Scientist: What surface does this minibinder cover on its target, a DUF4440 domain-containing protein from Enterobacterales?

The target is: MLIDTLIDLEQSLHFDKRNNREWLESILHPDFKEIARSGRMVTRAETIESLANEMSPQPLLSFDYRLALVEEKCALLNYQTSQVDGSQAALRASMWVLTDAGHWQLFFHQGTPTAEVD

The starting binder is: QLTRRERREIRADILEIATEARDEGLSEEDFLRKLEKLADDYSDLSVDPEASSSKGRYAESVARAFLYRYRSQQ

Predicted starting complex, target first:
Amino acid sequence: MLIDTLIDLEQSLHFDKRNNREWLESILHPDFKEIARSGRMVTRAETIESLANEMSPQPLLSFDYRLALVEEKCALLNYQTSQVDGSQAALRASMWVLTDAGHWQLFFHQGTPTAEVD
Amino acid sequence: QLTRRERREIRADILEIATEARDEGLSEEDFLRKLEKLADDYSDLSVDPEASSSKGRYAESVARAFLYRYRSQQ
Repeated sequence: MLIDTLIDLEQSLHFDKRNNREWLESILHPDFKEIARSGRMVTRAETIESLANEMSPQPLLSFDYRLALVEEKCALLNYQTSQVDGSQAALRASMWVLTDAGHWQLFFHQGTPTAEVD
Repeated sequence: QLTRRERREIRADILEIATEARDEGLSEEDFLRKLEKLADDYSDLSVDPEASSSKGRYAESVARAFLYRYRSQQ
């Protein structure tokens, strides 16, 4: 199912695979940018350098995924994250686009701090 | 879907399994086997397929995080 494919791709950025520069270059759209939990706009190059140079990356829990297929080649994925202990909760949005070669690439991501909600 | 209480309970259950596994010196494979059994138990407890799927998916995410930490401690 498409949602499972996109969750797997999203979660590759939540665990140690995010250290792999070649992987990042394959799944981040050339025009990728994101808004970090701090509210700062972050470029593709900054994201790659930050993740690839991360020392001892800590796993990020992710849950409550929702998929909206905005159009045939554009998907919005909404979900929540937290640290393992439940701290640093955030609401997240990712926009995935399907390339002509049939690969999904992350076009946009935003994390917004929140309290963990029931 | 999942309540904060339910998420806390799942995290606590898996933390307990991880603590016991570390104290007993279990292999990563044995630890993973215990986690899979717990995930199955969560799926069996719900009559709502969508609620069961949400608990199972969250438990899997938590288990993956603890498995990652378990590897780094071995």

Colleague: It covers a largely nonpolar patch formed by target Phe15, Pro59, Leu61, Phe63 and Val84, beside an acidic edge with Asp85, Glu116 and Asp118. The binder's third helix lies on the patch, and arginines from its first helix reach the edge. Every structure and binding effect here is computed by a predictive model, not measured.

Scientist: The first trial makes two binder mutations, Glu24Gly and Ala65Val. Glu24 is in a loop with no steady target contact, and Ala65, in the third helix, touches target Pro59. Which binds more strongly, variant or start?

Colleague: The variant is predicted to be far stronger and becomes the parent sequence. Val65 meets target Phe15, Pro59, Leu61 and Val84, while Gly24 stays clear. Valine probably fills a nonpolar hollow that alanine leaves open, though the mutations are not tested separately.

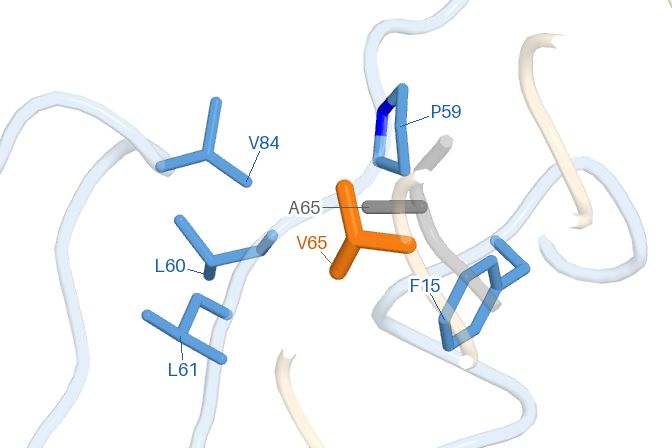
Binder Ala65Val near target Phe15, Pro59, Leu61 and Val84, with the old side chain gray, the new one orange and target residues blue. The close-ups each come from a single predicted structure, whose polar contacts are dashed; the text goes by what most predictions agree on, which may be fewer bonds.

Scientist: Next are Ser54Asp, Tyr58Leu and Ser72Gln, all in the third helix. Only Tyr58 has steady contacts, with target Leu61 and Phe63. What is the expected effect?

Colleague: Binding is expected to diminish greatly, so the parent sequence stays. Leu58 keeps both partners but may cover them less fully. Asp54 forms a salt bridge with target Arg66, yet also approaches the like charge of target Asp64.

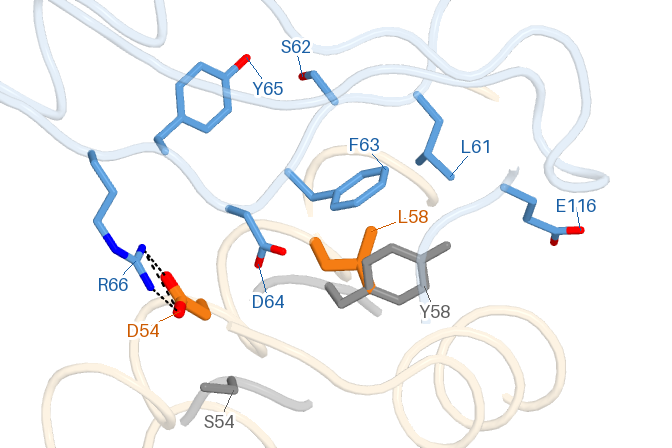
Binder Tyr58Leu and Ser54Asp near target Leu61, Phe63, Asp64 and Arg66.

Scientist: Do Tyr68Phe and Tyr70Phe leave affinity intact? In that same helix, Tyr68 rests on target Phe15, Asp16 and Pro59, and Tyr70 has no regular partner.

Colleague: Yes, predicted affinity is about the same, and neither is adopted. Phe68 keeps those contacts, suggesting that the ring matters more than the hydroxyl.

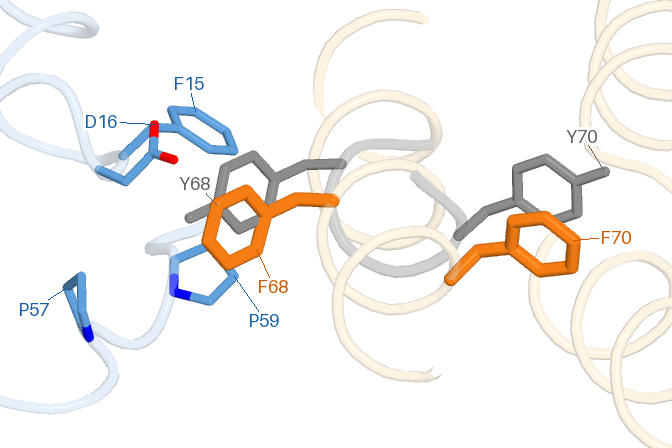
Binder Tyr68Phe and Tyr70Phe with target Phe15, Asp16 and Pro59.

Scientist: Take Arg7Phe, Phe66Ala and Tyr68Phe. Arg7 touches target Phe63, pairs with Glu116 and hydrogen-bonds to the Val117 backbone. Binder Phe66 lies on target Val84, and Tyr68 sits as before. Does the modelled complex tighten or loosen?

Colleague: It loosens sharply, with no reliable placement of the binder, and the set is dropped. Phenylalanine cannot make arginine's polar bonds, and alanine offers little packing surface, so either loss could be responsible.

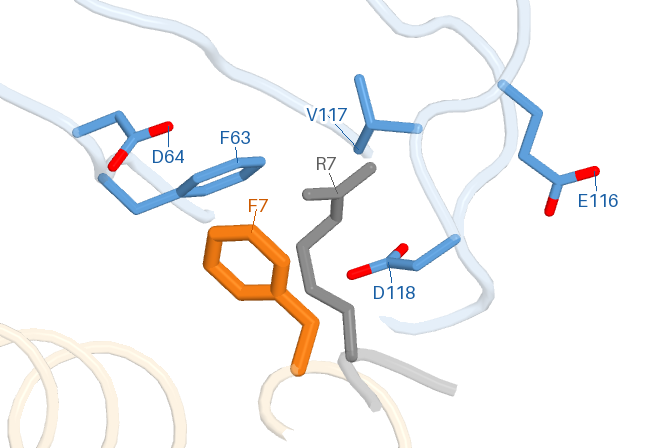
Binder Arg7Phe near target Phe63, Glu116 and Val117.

Scientist: Do Thr3Ser and Arg69Glu improve binding? Thr3, in the opening loop, grazes target Asp118, and Arg69, in the third helix, leans on target Pro59.

Colleague: No, predicted binding stays about the same, as does the parent sequence. Ser3 loses touch, and Glu69 only brushes target Pro59 and Val84. Binder Arg8 gains a salt bridge to target Asp118 as Arg7 loses its own to target Glu116. Position 69 apparently needs no positive charge.

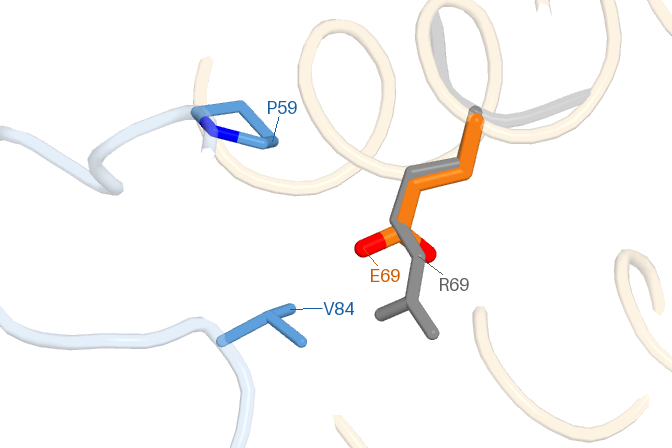
Binder Arg69Glu beside target Pro59 and Val84.

Scientist: How does Arg64Tyr with Phe66Leu rank against the parent sequence? Binder Arg64 hydrogen-bonds to target Gln11 and lies against it and Phe15, while Phe66 covers target Val84.

Colleague: The parent sequence is predicted to bind far more strongly and is kept. The variant's position is uncertain. Tyrosine may not reproduce arginine's reach to target Gln11, and leucine lacks the flat ring, but I cannot divide the blame.

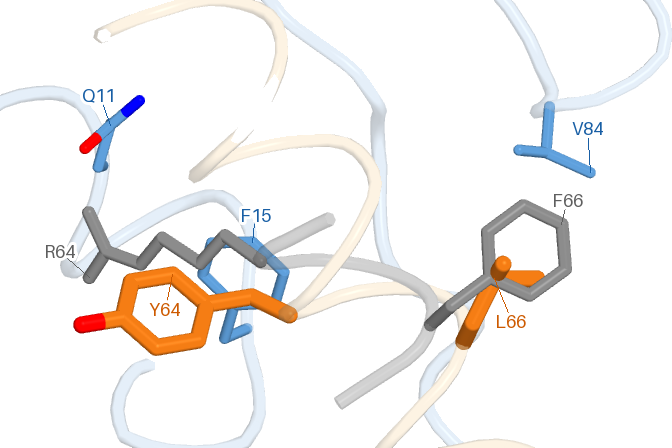
Binder Arg64Tyr and Phe66Leu with target Gln11, Phe15 and Val84.

Scientist: What should I expect from Glu50Gln, Tyr68Phe and Arg69Ile? Glu50 is a loop residue without steady contact, Tyr68 meets target Phe15, Asp16 and Pro59, and Arg69 also meets that proline.

Colleague: They are expected to enhance binding, and all three join the parent sequence. The residues keep the same partners, so contacts do not explain the gain. Isoleucine may suit the nonpolar proline, or Gln50 may ease repulsion from an acidic target. Tyr68Phe looks neutral in its earlier pairing with Tyr70Phe.

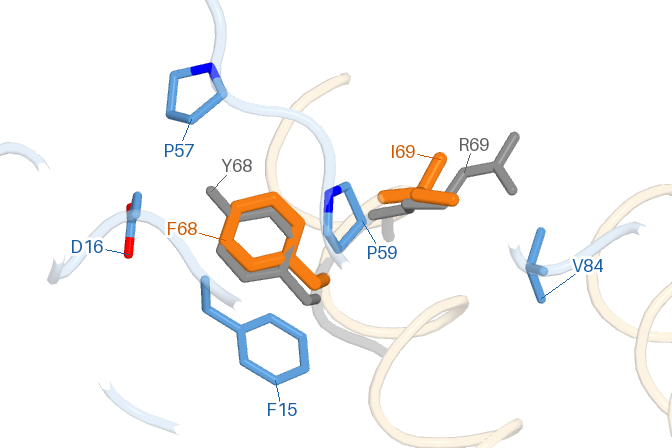
Binder Tyr68Phe and Arg69Ile near target Phe15, Asp16 and Pro59.

Scientist: Does affinity hold with Ala51Leu, Ser54Asp and Tyr58Leu? Neither loop residue Ala51 nor Ser54 steadily touches the target, while Tyr58 spans target Leu61 and Phe63.

Colleague: No, predicted affinity drops steeply, and none is kept. Leu58 retains only target Phe63, Asp54 again sits by target Asp64 and Arg66, and binder Ile69 leaves target Pro59. Lost packing and charge repulsion could both contribute.

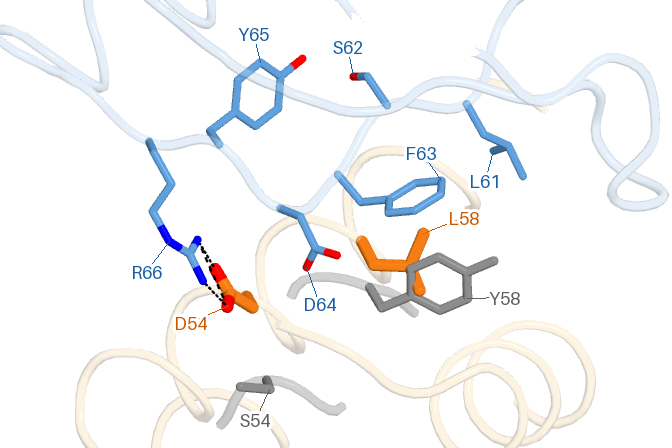
Binder Tyr58Leu and Ser54Asp with target Leu61, Phe63, Asp64 and Arg66.

Scientist: Now Arg4Asn, Arg11His and Phe68Met. Arg4 hydrogen-bonds with target Glu116 and Asp118 through backbone atoms. Arg11 bonds to the target's Val84 backbone, touches Asp85 and pairs with Glu116. Binder Phe68 rests on target Phe15, Asp16 and Pro59. Tighter or looser?

Colleague: The modelled complex is much looser, with no trustworthy arrangement, so the parent sequence stands. Shorter, largely neutral side chains probably serve the acidic edge poorly, though losing the ring at 68 could also matter.

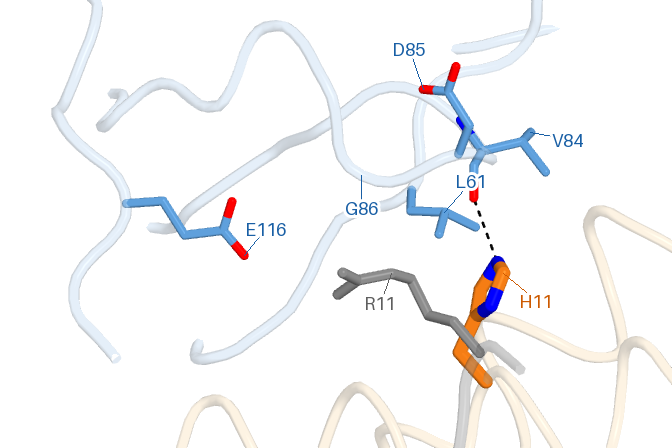
Binder Arg11His near target Val84, Asp85 and Glu116.

Scientist: Does Arg11Val with Phe66His bind better? Both original residues contact target Val84, and Arg11 also reaches target Asp85 and Glu116.

Colleague: No, it is predicted to bind far worse and is set aside. Both new residues merely skim target Val84, and binder Arg4 loses its hydrogen bonds. Binder Gln50 and Ser52 gain backbone bonds to target Leu67 and Tyr65, which apparently cannot offset the missing salt bridge and packing.

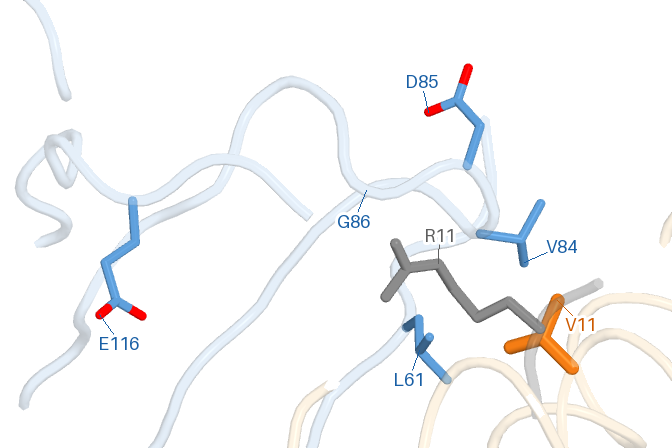
Binder Arg11Val near target Val84, Asp85 and Glu116.

Scientist: Rank Lys55Ile, Val62Ala and Phe66Tyr together against the parent sequence. Along the third helix, Lys55 has no steady partner, Val62 touches target Leu61, and Phe66 touches target Val84.

Colleague: The parent sequence appears far stronger in the prediction and remains. Ala62 and Tyr66 keep those partners, so the contacts leave the drop unexplained. Alanine may pack too thinly, or the added hydroxyl may be awkward to bury.

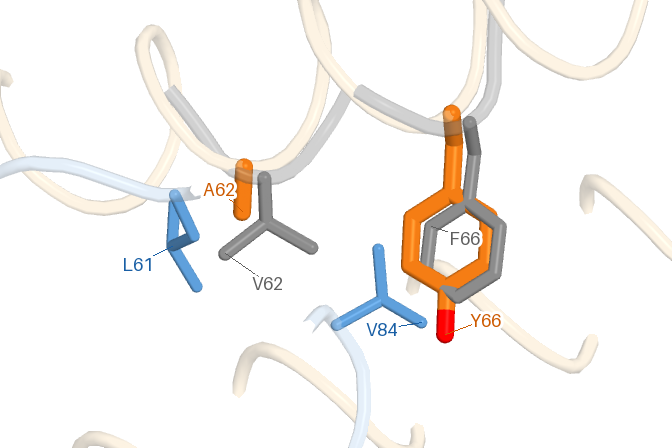
Binder Val62Ala and Phe66Tyr against target Leu61 and Val84.

Scientist: What is expected of Tyr58Leu and Ser72Gln alone? Tyr58 lies across target Leu61 and Phe63, and Ser72 makes no lasting contact.

Colleague: Binding is expected to fall greatly, and the pair is discarded. No dependable complex emerges, even without Ser54Asp. Tyr58Leu is common to three large losses, which makes it the likeliest cause, perhaps because leucine lacks tyrosine's broad face.

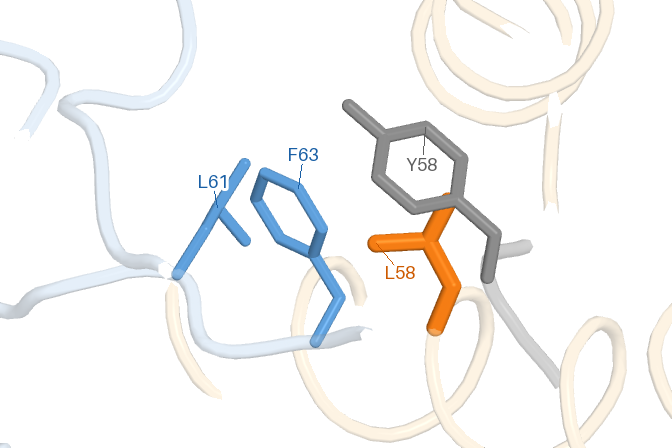
Binder Tyr58Leu beside target Leu61 and Phe63.

Scientist: Is affinity preserved with Leu2Lys and Phe68Asn? Leu2, in the opening loop, brushes target Asp118, and Phe68 covers target Phe15, Asp16 and Pro59.

Colleague: No, predicted affinity drops, so the parent sequence is retained. Lys2 has no steady contact, and Asn68 keeps only target Phe15. Binder Arg7 trades its bonds to target Glu116 and Val117 for a salt bridge with Asp64. A small polar residue probably covers the proline poorly, though the shifted arginine may count too.

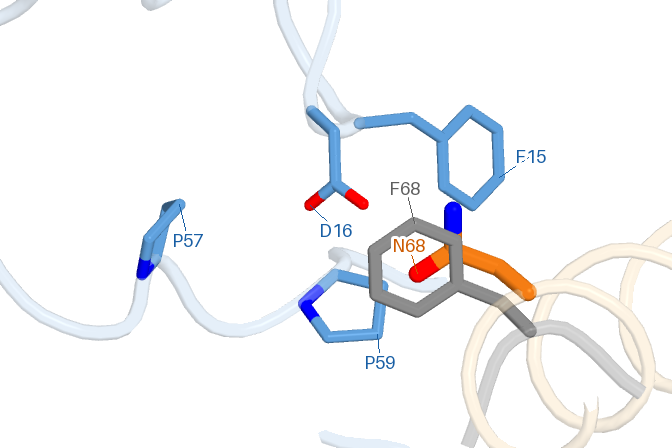
Binder Phe68Asn near target Phe15, Asp16 and Pro59.

Scientist: Do Leu2Phe, Tyr58Lys and Val62Ile tighten or loosen things? Leu2 grazes target Asp118, Tyr58 meets target Leu61 and Phe63, and Val62 shares that leucine.

Colleague: They loosen the modelled complex greatly and are not kept. The binder has no convincing placement. Lysine would bring charge onto a nonpolar surface, my main suspect, although isoleucine could also crowd target Leu61.

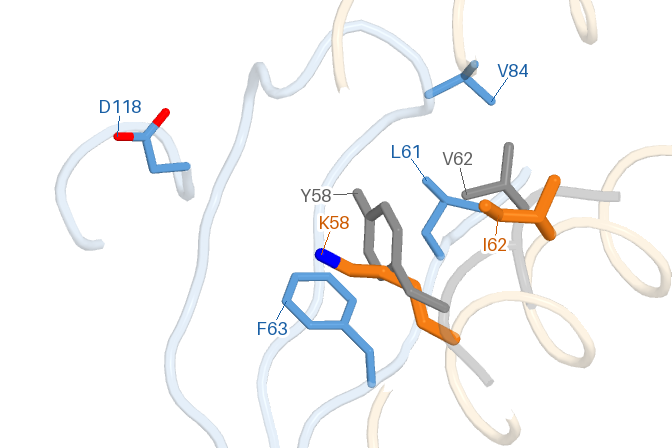
Binder Tyr58Lys and Val62Ile with target Leu61 and Phe63.

Scientist: Do Val65Phe, Phe66Asp and Phe68Leu help? Val65 nestles among target Phe15, Pro59, Leu61 and Val84. Binder Phe66 shares target Val84, and Phe68 meets target Phe15, Asp16 and Pro59.

Colleague: No, predicted binding is far worse, the docking is uncertain, and the parent sequence stays. Phenylalanine may overfill the hollow, aspartate puts charge against a nonpolar residue, and leucine removes a ring. Any could contribute.

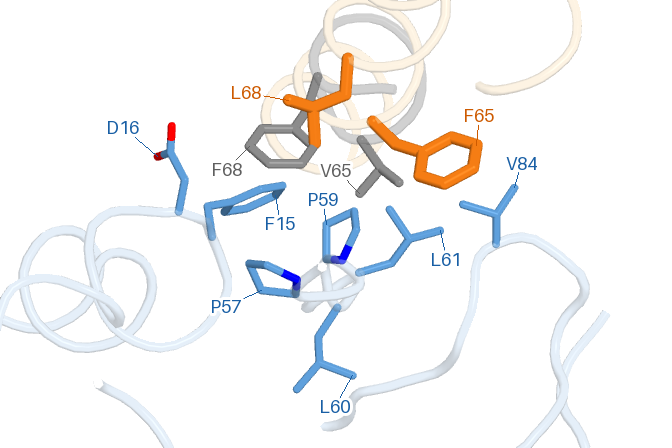
Binder Val65Phe and Phe68Leu near target Phe15, Pro59, Leu61 and Val84.

Scientist: How do Tyr58Glu and Ser61Asn compare with the parent sequence? Tyr58 covers target Leu61 and Phe63, and binder Ser61, a turn along the helix, hydrogen-bonds to the target's Ser62 backbone.

Colleague: The parent sequence is predicted to bind much more strongly and stays, while the variant finds no reliable position. Glutamate probably suits that nonpolar surface poorly, and asparagine may be too large to reproduce serine's bond.

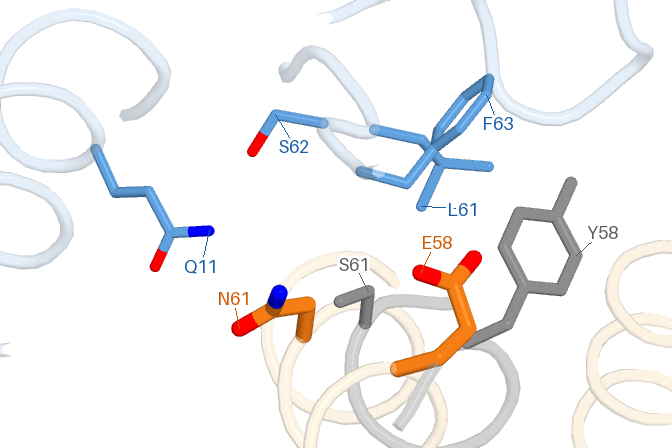
Binder Tyr58Glu and Ser61Asn near target Leu61, Ser62 and Phe63.

Scientist: And the expected effect of Tyr58Arg with Val65Ile? Tyr58 contacts target Leu61 and Phe63, and Val65 contacts target Phe15, Pro59, Leu61 and Val84.

Colleague: Binding is expected to diminish greatly, with no credible complex, so neither is adopted. Isoleucine might crowd the hollow, but every variant replacing Tyr58 fares badly, so the lost ring could be explanation enough.

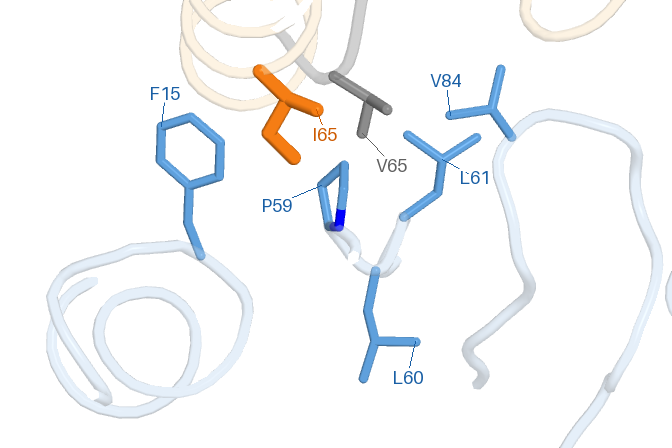
Binder Val65Ile among target Phe15, Pro59, Leu61 and Val84.

Scientist: Which design is best overall?

Colleague: The one carrying Glu24Gly, Glu50Gln, Ala65Val, Tyr68Phe and Arg69Ile. It has a confidently modelled interface and is predicted to bind far better than the start.

Its sequence is: QLTRRERREIRADILEIATEARDGGLSEEDFLRKLEKLADDYSDLSVDPQASSSKGRYAESVARVFLFIYRSQQ

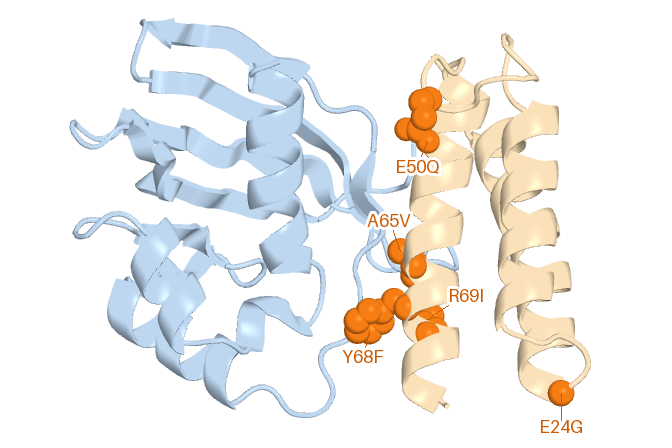
The final complex, with the target pale blue, the binder pale orange and side chains that differ from the start as orange spheres.

Scientist: So what does this target want from a binder?

Colleague: The predictions favor a closely fitted nonpolar face on the binder's third helix. That means valine at 65 among target Phe15, Pro59, Leu61 and Val84, tyrosine at 58 over target Leu61 and Phe63, and valine at 62 and phenylalanine at 66 alongside. Position 68 suits either phenylalanine or tyrosine, while 69 is more tolerant, with isoleucine in the best design.

Around that face, they favor binder Ser61 and Arg64 bonding to target Ser62 and Gln11, and binder Arg4, Arg7 and Arg11 engaging the acidic edge around target Glu116.

Because the mutations come in groups, each preference is an inference. The predictions argue for avoiding leucine or charged residues at binder position 58, extra bulk at 65, replacement of the rings at 66 and 68 by small or polar residues, and loss of the interface arginines.